The starting design was a helical minibinder of 92 residues, set against a DUF1840 domain-containing protein from Gammaproteobacteria.

Target sequence: MLITFKSIAAAPVQMFGNVALQLLELMGRLPKAPGALFAEDVTEALALLQQGLSELEAREQAELPQDSADKEKPAVIPLKHRAVPLIALLQAAIREQKGVSWE

Starting binder: SVMLAYQEVVQAGETAFHVADEAGKSKKEIAKAVRKEVLKLVKKMSTSEVEGSVKLLEAKEAAVIRAGSSPNKIFFPKIAFNFMKKQYRLLQ

Predicted structure:
């Protein structure tokens, strides 16, 4: 399942639905599509997203095995990195005072 | 739960509002779009979920007015509240 975030202020951002729903939850929104944010709500949503990503990053660092010396362990792309295109879209929406939607 | 049902109504109505508003629809057409999407959810909700959602929407409308929010943000909860209250009376 793919979810597309859209704003007049930016090019659309598409990502896997499981990732998108997790980011929406961090933004303080229902983890469900479709949805929308009024322009005046985007700043708070971005702040919540960034705070939630930082908290998850800190928790993951604290839970890493100390003896993880195996060079063959699977690469995991941090959620914070997956969120970068969405953060850029939200920042553009704030600058242009436009809403955001997803489907 | 009542809170989840309420949040789903709010999200559906906000989305319908946003889509219609960006398409240049009139306030009357926007209200119709919002009511249409809210009705789809009401058909799946229990009486207690509808009743609870009406109370929460009333509180949301009051909070949005108190905050001095934009006319569009005030207009949406007013549409949803009045429509949901009507649907609740029909369930009685």
């Amino acid at each position: 399942m793919l979810i597309t975030f859209k704003s007049i202020a930016a090019a659309p951002v598409q990502m896997f639905g499981n990732v998108a729903l997790q980011l929406l939850e961090l933004m303080g929104r229902l983890p469900k599509a479709p949805g929308a944010l009024f322009a005046e709500d985007v700043t708070e949503a971005l702040a919540l997203l960034q705070q939630g990503l930082s908290e998850l990053e800190a928790r993951e660092q604290a839970e890493l095995p100390q003896d993880s010396a195996d060079k063959e362990k699977p690469a995991v792309i941090p959620l914070k990195h997956r969120a970068v295109p969405l953060i850029a879209l939200l920042q553009a929406a704030i600058r242009e005072q436009k809403g955001v939607s997803w489907e | 739960s009542v809170m989840l049902a309420y949040q789903e109504v709010v999200q559906a109505g906000e989305t319908a509002f946003h889509v219609a508003d960006e398409a240049g629809k009139s306030k009357k057409e926007i209200a119709k779009a919002v009511r249409k999407e809210v009705l789809k959810l009401v058909k799946k909700m229990s009486t207690s979920e509808v009743e609870g959602s009406v109370k929460l929407l009333e509180a949301k409308e009051a909070a949005v007015i108190r905050a001095g929010s934009s006319p569009n943000k005030i207009f949406f909860p007013k549409i949803a509240f009045n429509f949901m209250k009507k649907q609740y009376r029909l369930l009685q």

Every structure and binding outcome described here came from computation, not from experiment.

The binder's first helix supplied most of the interface. Its Q7, E8 and Q11 lay against target L30, Q11 hydrogen-bonded to the target backbone, and E14 formed a salt bridge with target R29. Further along, T15 and H18 covered the target's P34 to A36. Binder E14 and F17, together with K73 and F76 from the fourth helix, surrounded target F38, while binder S70 and K73 reached the target's acidic E40 and D41.

Each candidate carried swaps in the parent, the best binder so far. The first combined S46→K, in a loop, with T47→V, in the third helix, and in the model it looked like a better binder than the parent. Neither position held a steady contact with the target before or after, so the contacts did not explain the gain. Both swaps were kept.

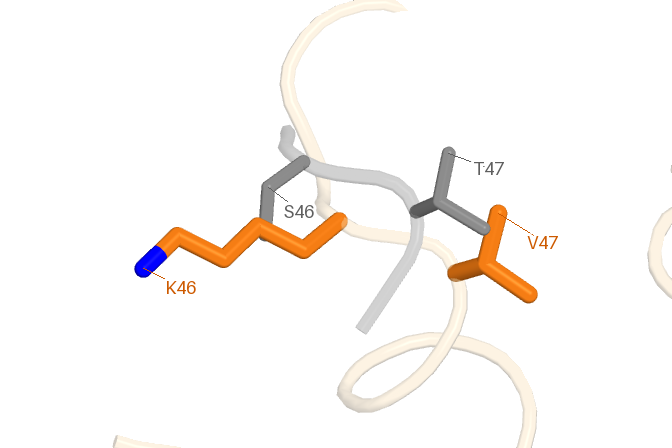
S46→K and T47→V, with old side chains gray and new ones orange; target residues, blue in close-ups, are too distant to appear here. Throughout, dashed lines are the polar contacts of just the one model drawn; some don't hold up in repeat predictions, and the text doesn't count them.

The candidate with F75→L and F76→M, in the fourth helix, was predicted to bind far more avidly than the parent. Position 75 stayed off the target, methionine took over the contact with target F38, and binder E14 lost its own contact with that ring. A flexible methionine may have fitted F38 better than a rigid phenylalanine, but neither swap was tested alone. Both were carried forward.

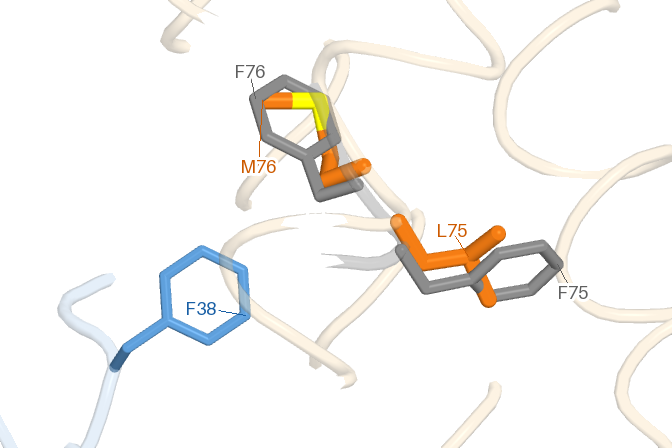
F75→L and F76→M, shown with target F38.

With Q11→N introduced in the first helix, the predicted affinity fell. Glutamine had rested against target L30, P34 and G35 and hydrogen-bonded to the backbone of K32 and P34. Asparagine kept only the L30 contact and the P34 bond, although binder E14 regained target F38. One carbon shorter, the amide probably could not span this target loop. Q11 stayed.

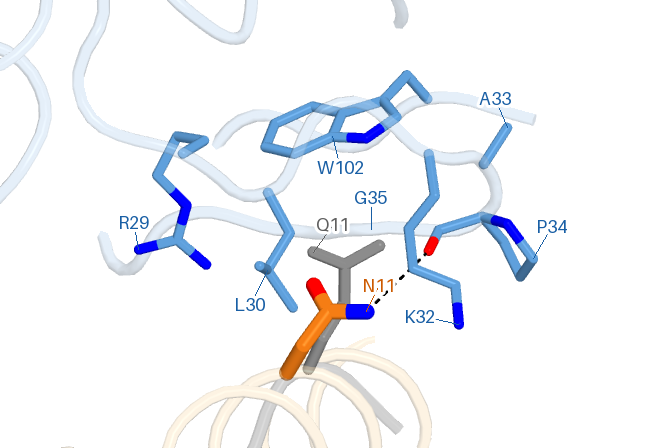
Q11→N beside target L30, K32, P34 and G35.

Bearing H18→I in the first helix, the binder was expected to bind more strongly. Histidine had touched target A36, G99 and S101, whereas isoleucine lay along the strand at A36, L37 and F38. Binder T15 gained contact with target A36 and a hydrogen bond to its backbone, and binder E14 met target F38 again. The branched hydrocarbon apparently suited this nonpolar strand and helped its neighbours settle. This became the parent.

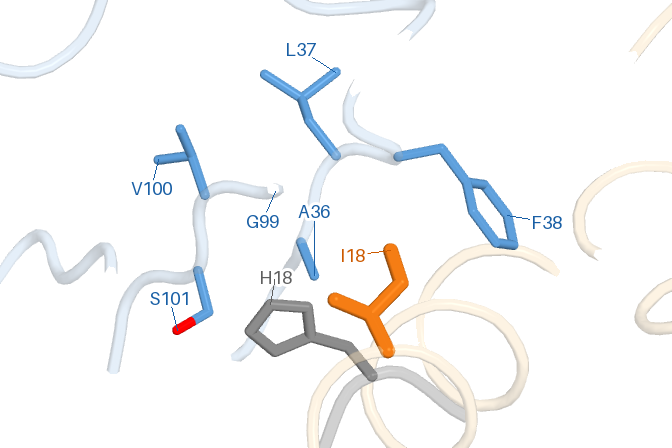
H18→I among target A36, L37, F38, G99 and S101.

The candidate with E14→W and E22→W, both in the first helix, was modelled as a far worse binder than the parent. E14 had paired with target R29 and leaned on F38, and E22 had hydrogen-bonded to the backbone of target G99. No reliable bound arrangement emerged, so the new contacts were unknown. Lost charge or added bulk at either site could have been responsible, and both swaps were dropped.

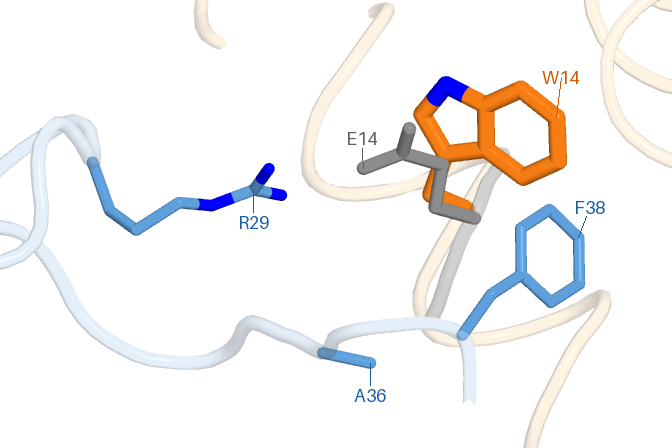
E14→W with target R29, A36 and F38.

Pairing E14→W with V19→H in the same helix gave a candidate predicted to bind far less avidly. V19 had only grazed target S101, and again the binder could not be placed with confidence. Suspicion fell on the shared tryptophan, which removed the charged partner of target R29, though it was never tested alone. The parent stood.

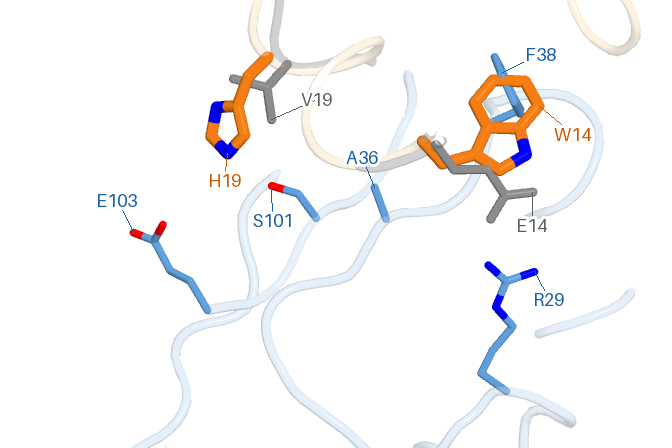
E14→W and V19→H laid onto the parent's pose, with target R29, F38, S101 and E103.

With I18→H and the fourth-helix swap N72→S introduced, the computed affinity fell. Serine rested on target F38, which asparagine had only brushed, but histidine left target L37 and F38 for G99 and S101. Despite its new hydrogen bond to S101, the bonds from binder T15 and E22 to the target backbone disappeared. This seemed to undo the benefit of isoleucine, and neither swap was kept.

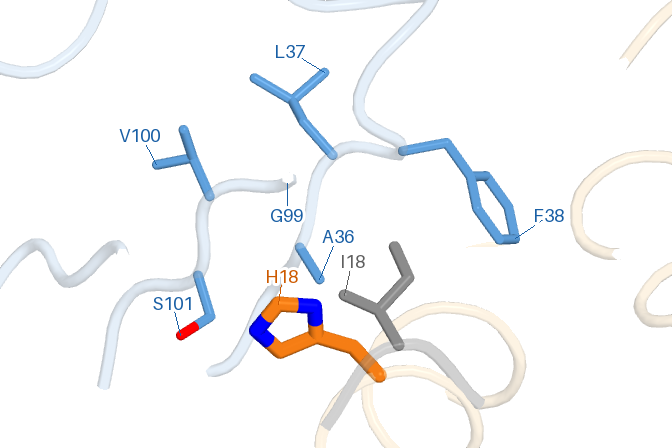
I18→H with target A36, L37, F38, G99 and S101.

Bearing E8→D in the first helix and M76→V in the fourth, the binder was predicted to bind far less strongly. Aspartate preserved a salt bridge with target K32, and valine still touched target F38. Elsewhere, binder Q7 gained contact with target L30, but the S70 backbone lost its bond to target E40, and K73 no longer packed against target D41. The shorter side chains may have shifted the binder's seating. Both were discarded.

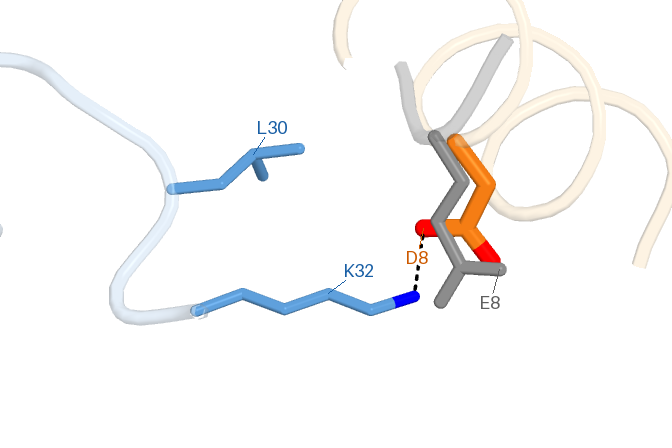
E8→D beside target L30 and K32.

The candidate with T15→M and M76→Y, in those same two helices, looked far worse than the parent in the prediction. Methionine covered target P34 to A36 but lacked threonine's hydroxyl for bonding to the A36 backbone, and tyrosine scarcely reached target F38. Binder S70 and K73 lost the same contacts as with valine at 76, hinting that this position helped seat the fourth helix. Either swap could have contributed, and neither was retained.

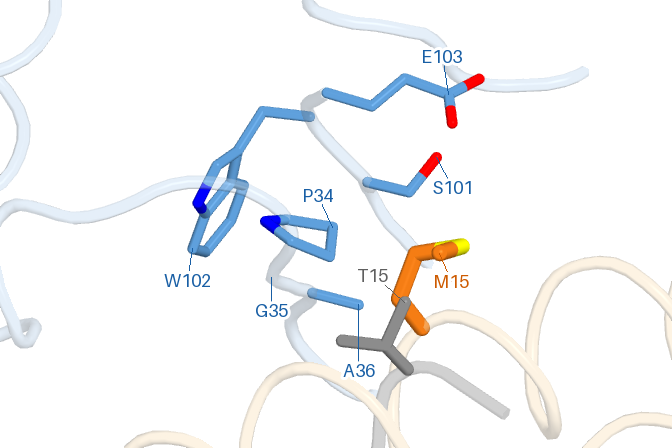
T15→M with target P34, G35, A36 and S101 to E103.

The candidate with I18→H and D21→F, both in the first helix, was expected to bind far less avidly. It gave up the isoleucine on the target strand, while D21 had made no lasting contact. Without a trustworthy model of the complex, the size of the loss went unexplained. The parent was unchanged.

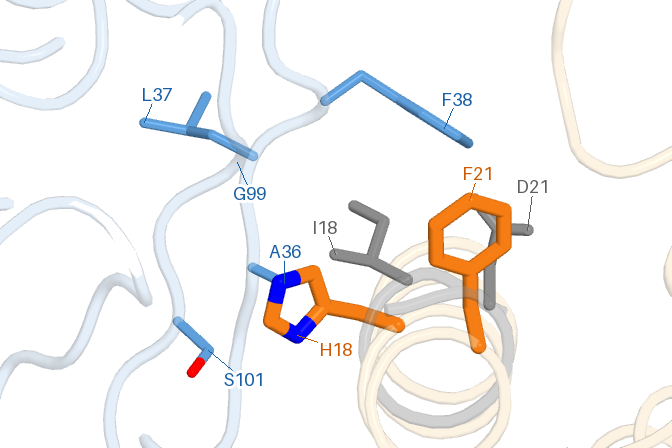
I18→H and D21→F laid onto the parent's pose, with target A36, L37, F38, G99 and S101.

With E14→N alone introduced, the predicted affinity fell sharply. No dependable pose was found. Asparagine added no bulk, so the loss suggested that glutamate's charge, its reach to target R29 and F38, or both were needed. E14 stayed.

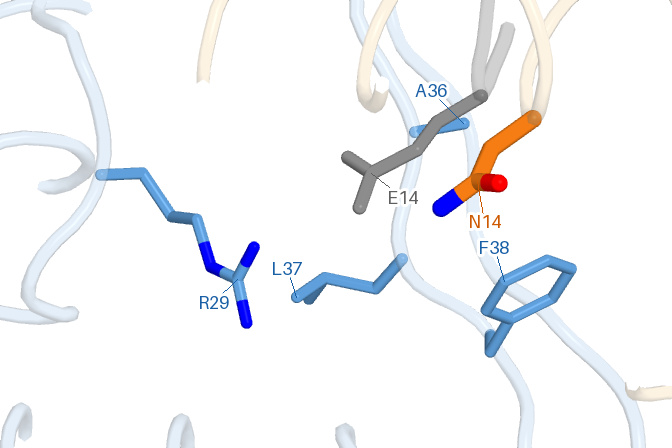
E14→N with target R29, A36, L37 and F38.

Bearing Q7→V and E14→Y in the first helix, the binder was computed to bind far less strongly. Q7 had only skimmed target L30 in the parent, and the new side chains could not be located reliably. Tyrosine, like tryptophan and asparagine, offered target R29 no negative charge, a plausible common cause. The pair was set aside.

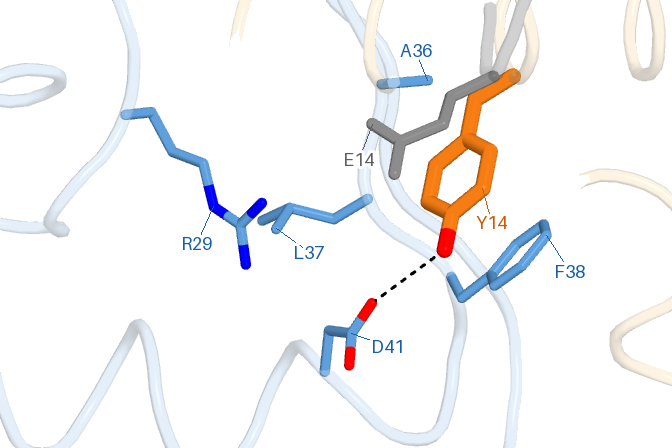
E14→Y with target R29, F38 and D41.

The candidate with I18→H and the second-helix swap A31→V looked like a worse binder in the model. Position 31 had no steady target contact with either side chain. Histidine again abandoned target L37 and F38, and binder T15 and E22 lost their bonds to the target backbone, making position 18 the likelier cause. Neither swap was kept.

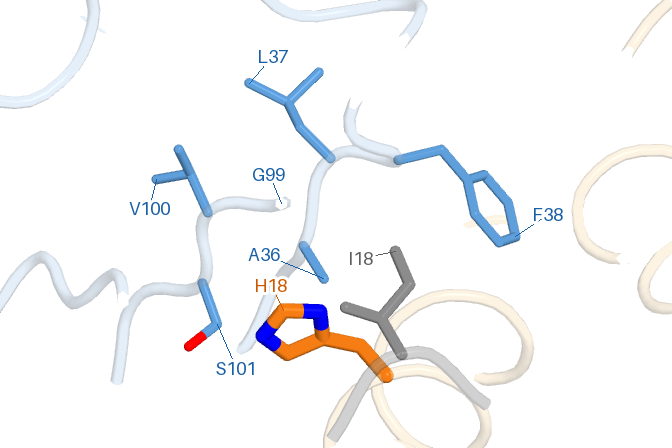
I18→H beside target A36 to F38 and G99 to S101.

The V19→R candidate was predicted to bind about as well as the parent. Where valine had hardly met target S101, arginine formed a salt bridge with target E103. However, binder T15 lost its packing against target A36, and E22 its bond to target G99. These changes may have cancelled out, or competition from water may have made the new ion pair worth little. V19 remained.

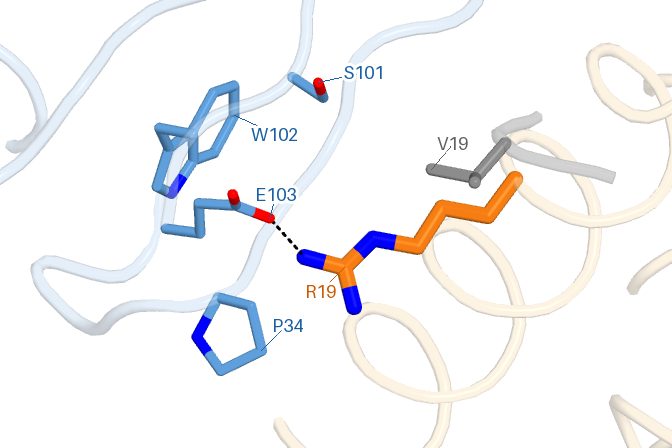
V19→R with target P34, S101, W102 and E103.

With K73→G introduced in the fourth helix, the modelled affinity fell steeply. Lysine had lain against target F38, E40 and D41 and paired its charge with D41. Glycine could do neither and may also have loosened the helix, though no convincing complex emerged to show this. K73 was retained.

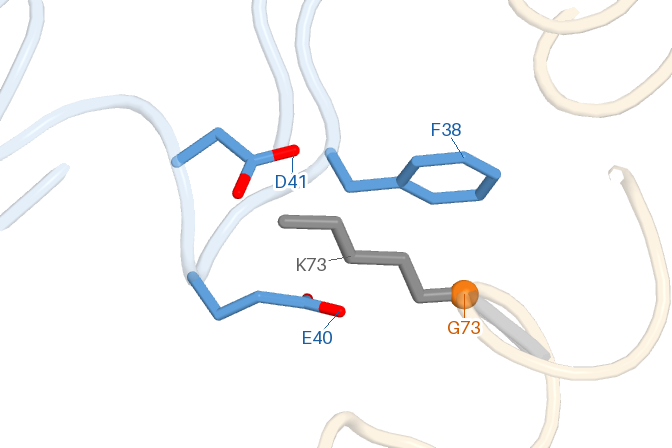
K73→G with target F38, E40 and D41.

Bearing P77→Y in the fourth helix, the binder was predicted to bind more strongly. Neither residue made steady contact with the target. Binder E22 traded its bond to target G99 for contact with target I8, while T15 and K73 lost packing against target A36 and D41, respectively. These shifts did not readily explain the gain; removing a proline may have steadied the helix carrying K73 and M76. The swap was kept.

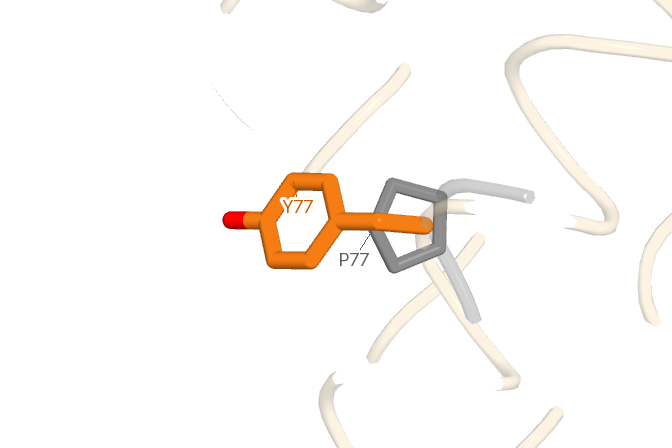
P77→Y, with no target residue near enough to be drawn.

The best design overall carried S46→K, T47→V, F75→L, F76→M, H18→I and P77→Y. It was predicted to bind far better than the starting design, with a confidently modelled interface.

Final binder: SVMLAYQEVVQAGETAFIVADEAGKSKKEIAKAVRKEVLKLVKKMKVSEVEGSVKLLEAKEAAVIRAGSSPNKILMYKIAFNFMKKQYRLLQ

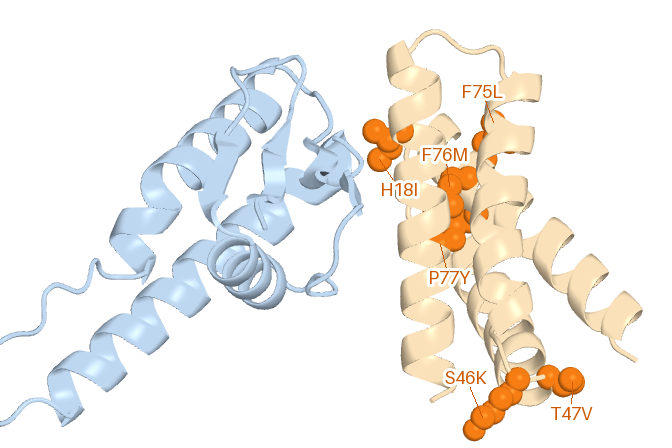
The final complex, with the target pale blue, the binder pale orange and side chains that differ from the start as orange spheres.

Taken together, the predictions favored a binder that surrounded target F38 with nonpolar surface and matched the charges nearby. That meant isoleucine at binder position 18 along the target strand, glutamate at 14 for target R29, and lysine at 73 for target D41. Methionine at 76 accompanied the best results, though it was only tested alongside other swaps, and binder F17 touched F38 but was never varied. The exposed target backbone was best met by a full-length glutamine at 11 and, less certainly, threonine at 15. Away from the interface, tyrosine was preferred to proline at 77. The predictions argued against uncharged replacements at 14, a shorter amide at 11, histidine at 18 and glycine at 73, and they gave no reward for an extra salt bridge from position 19.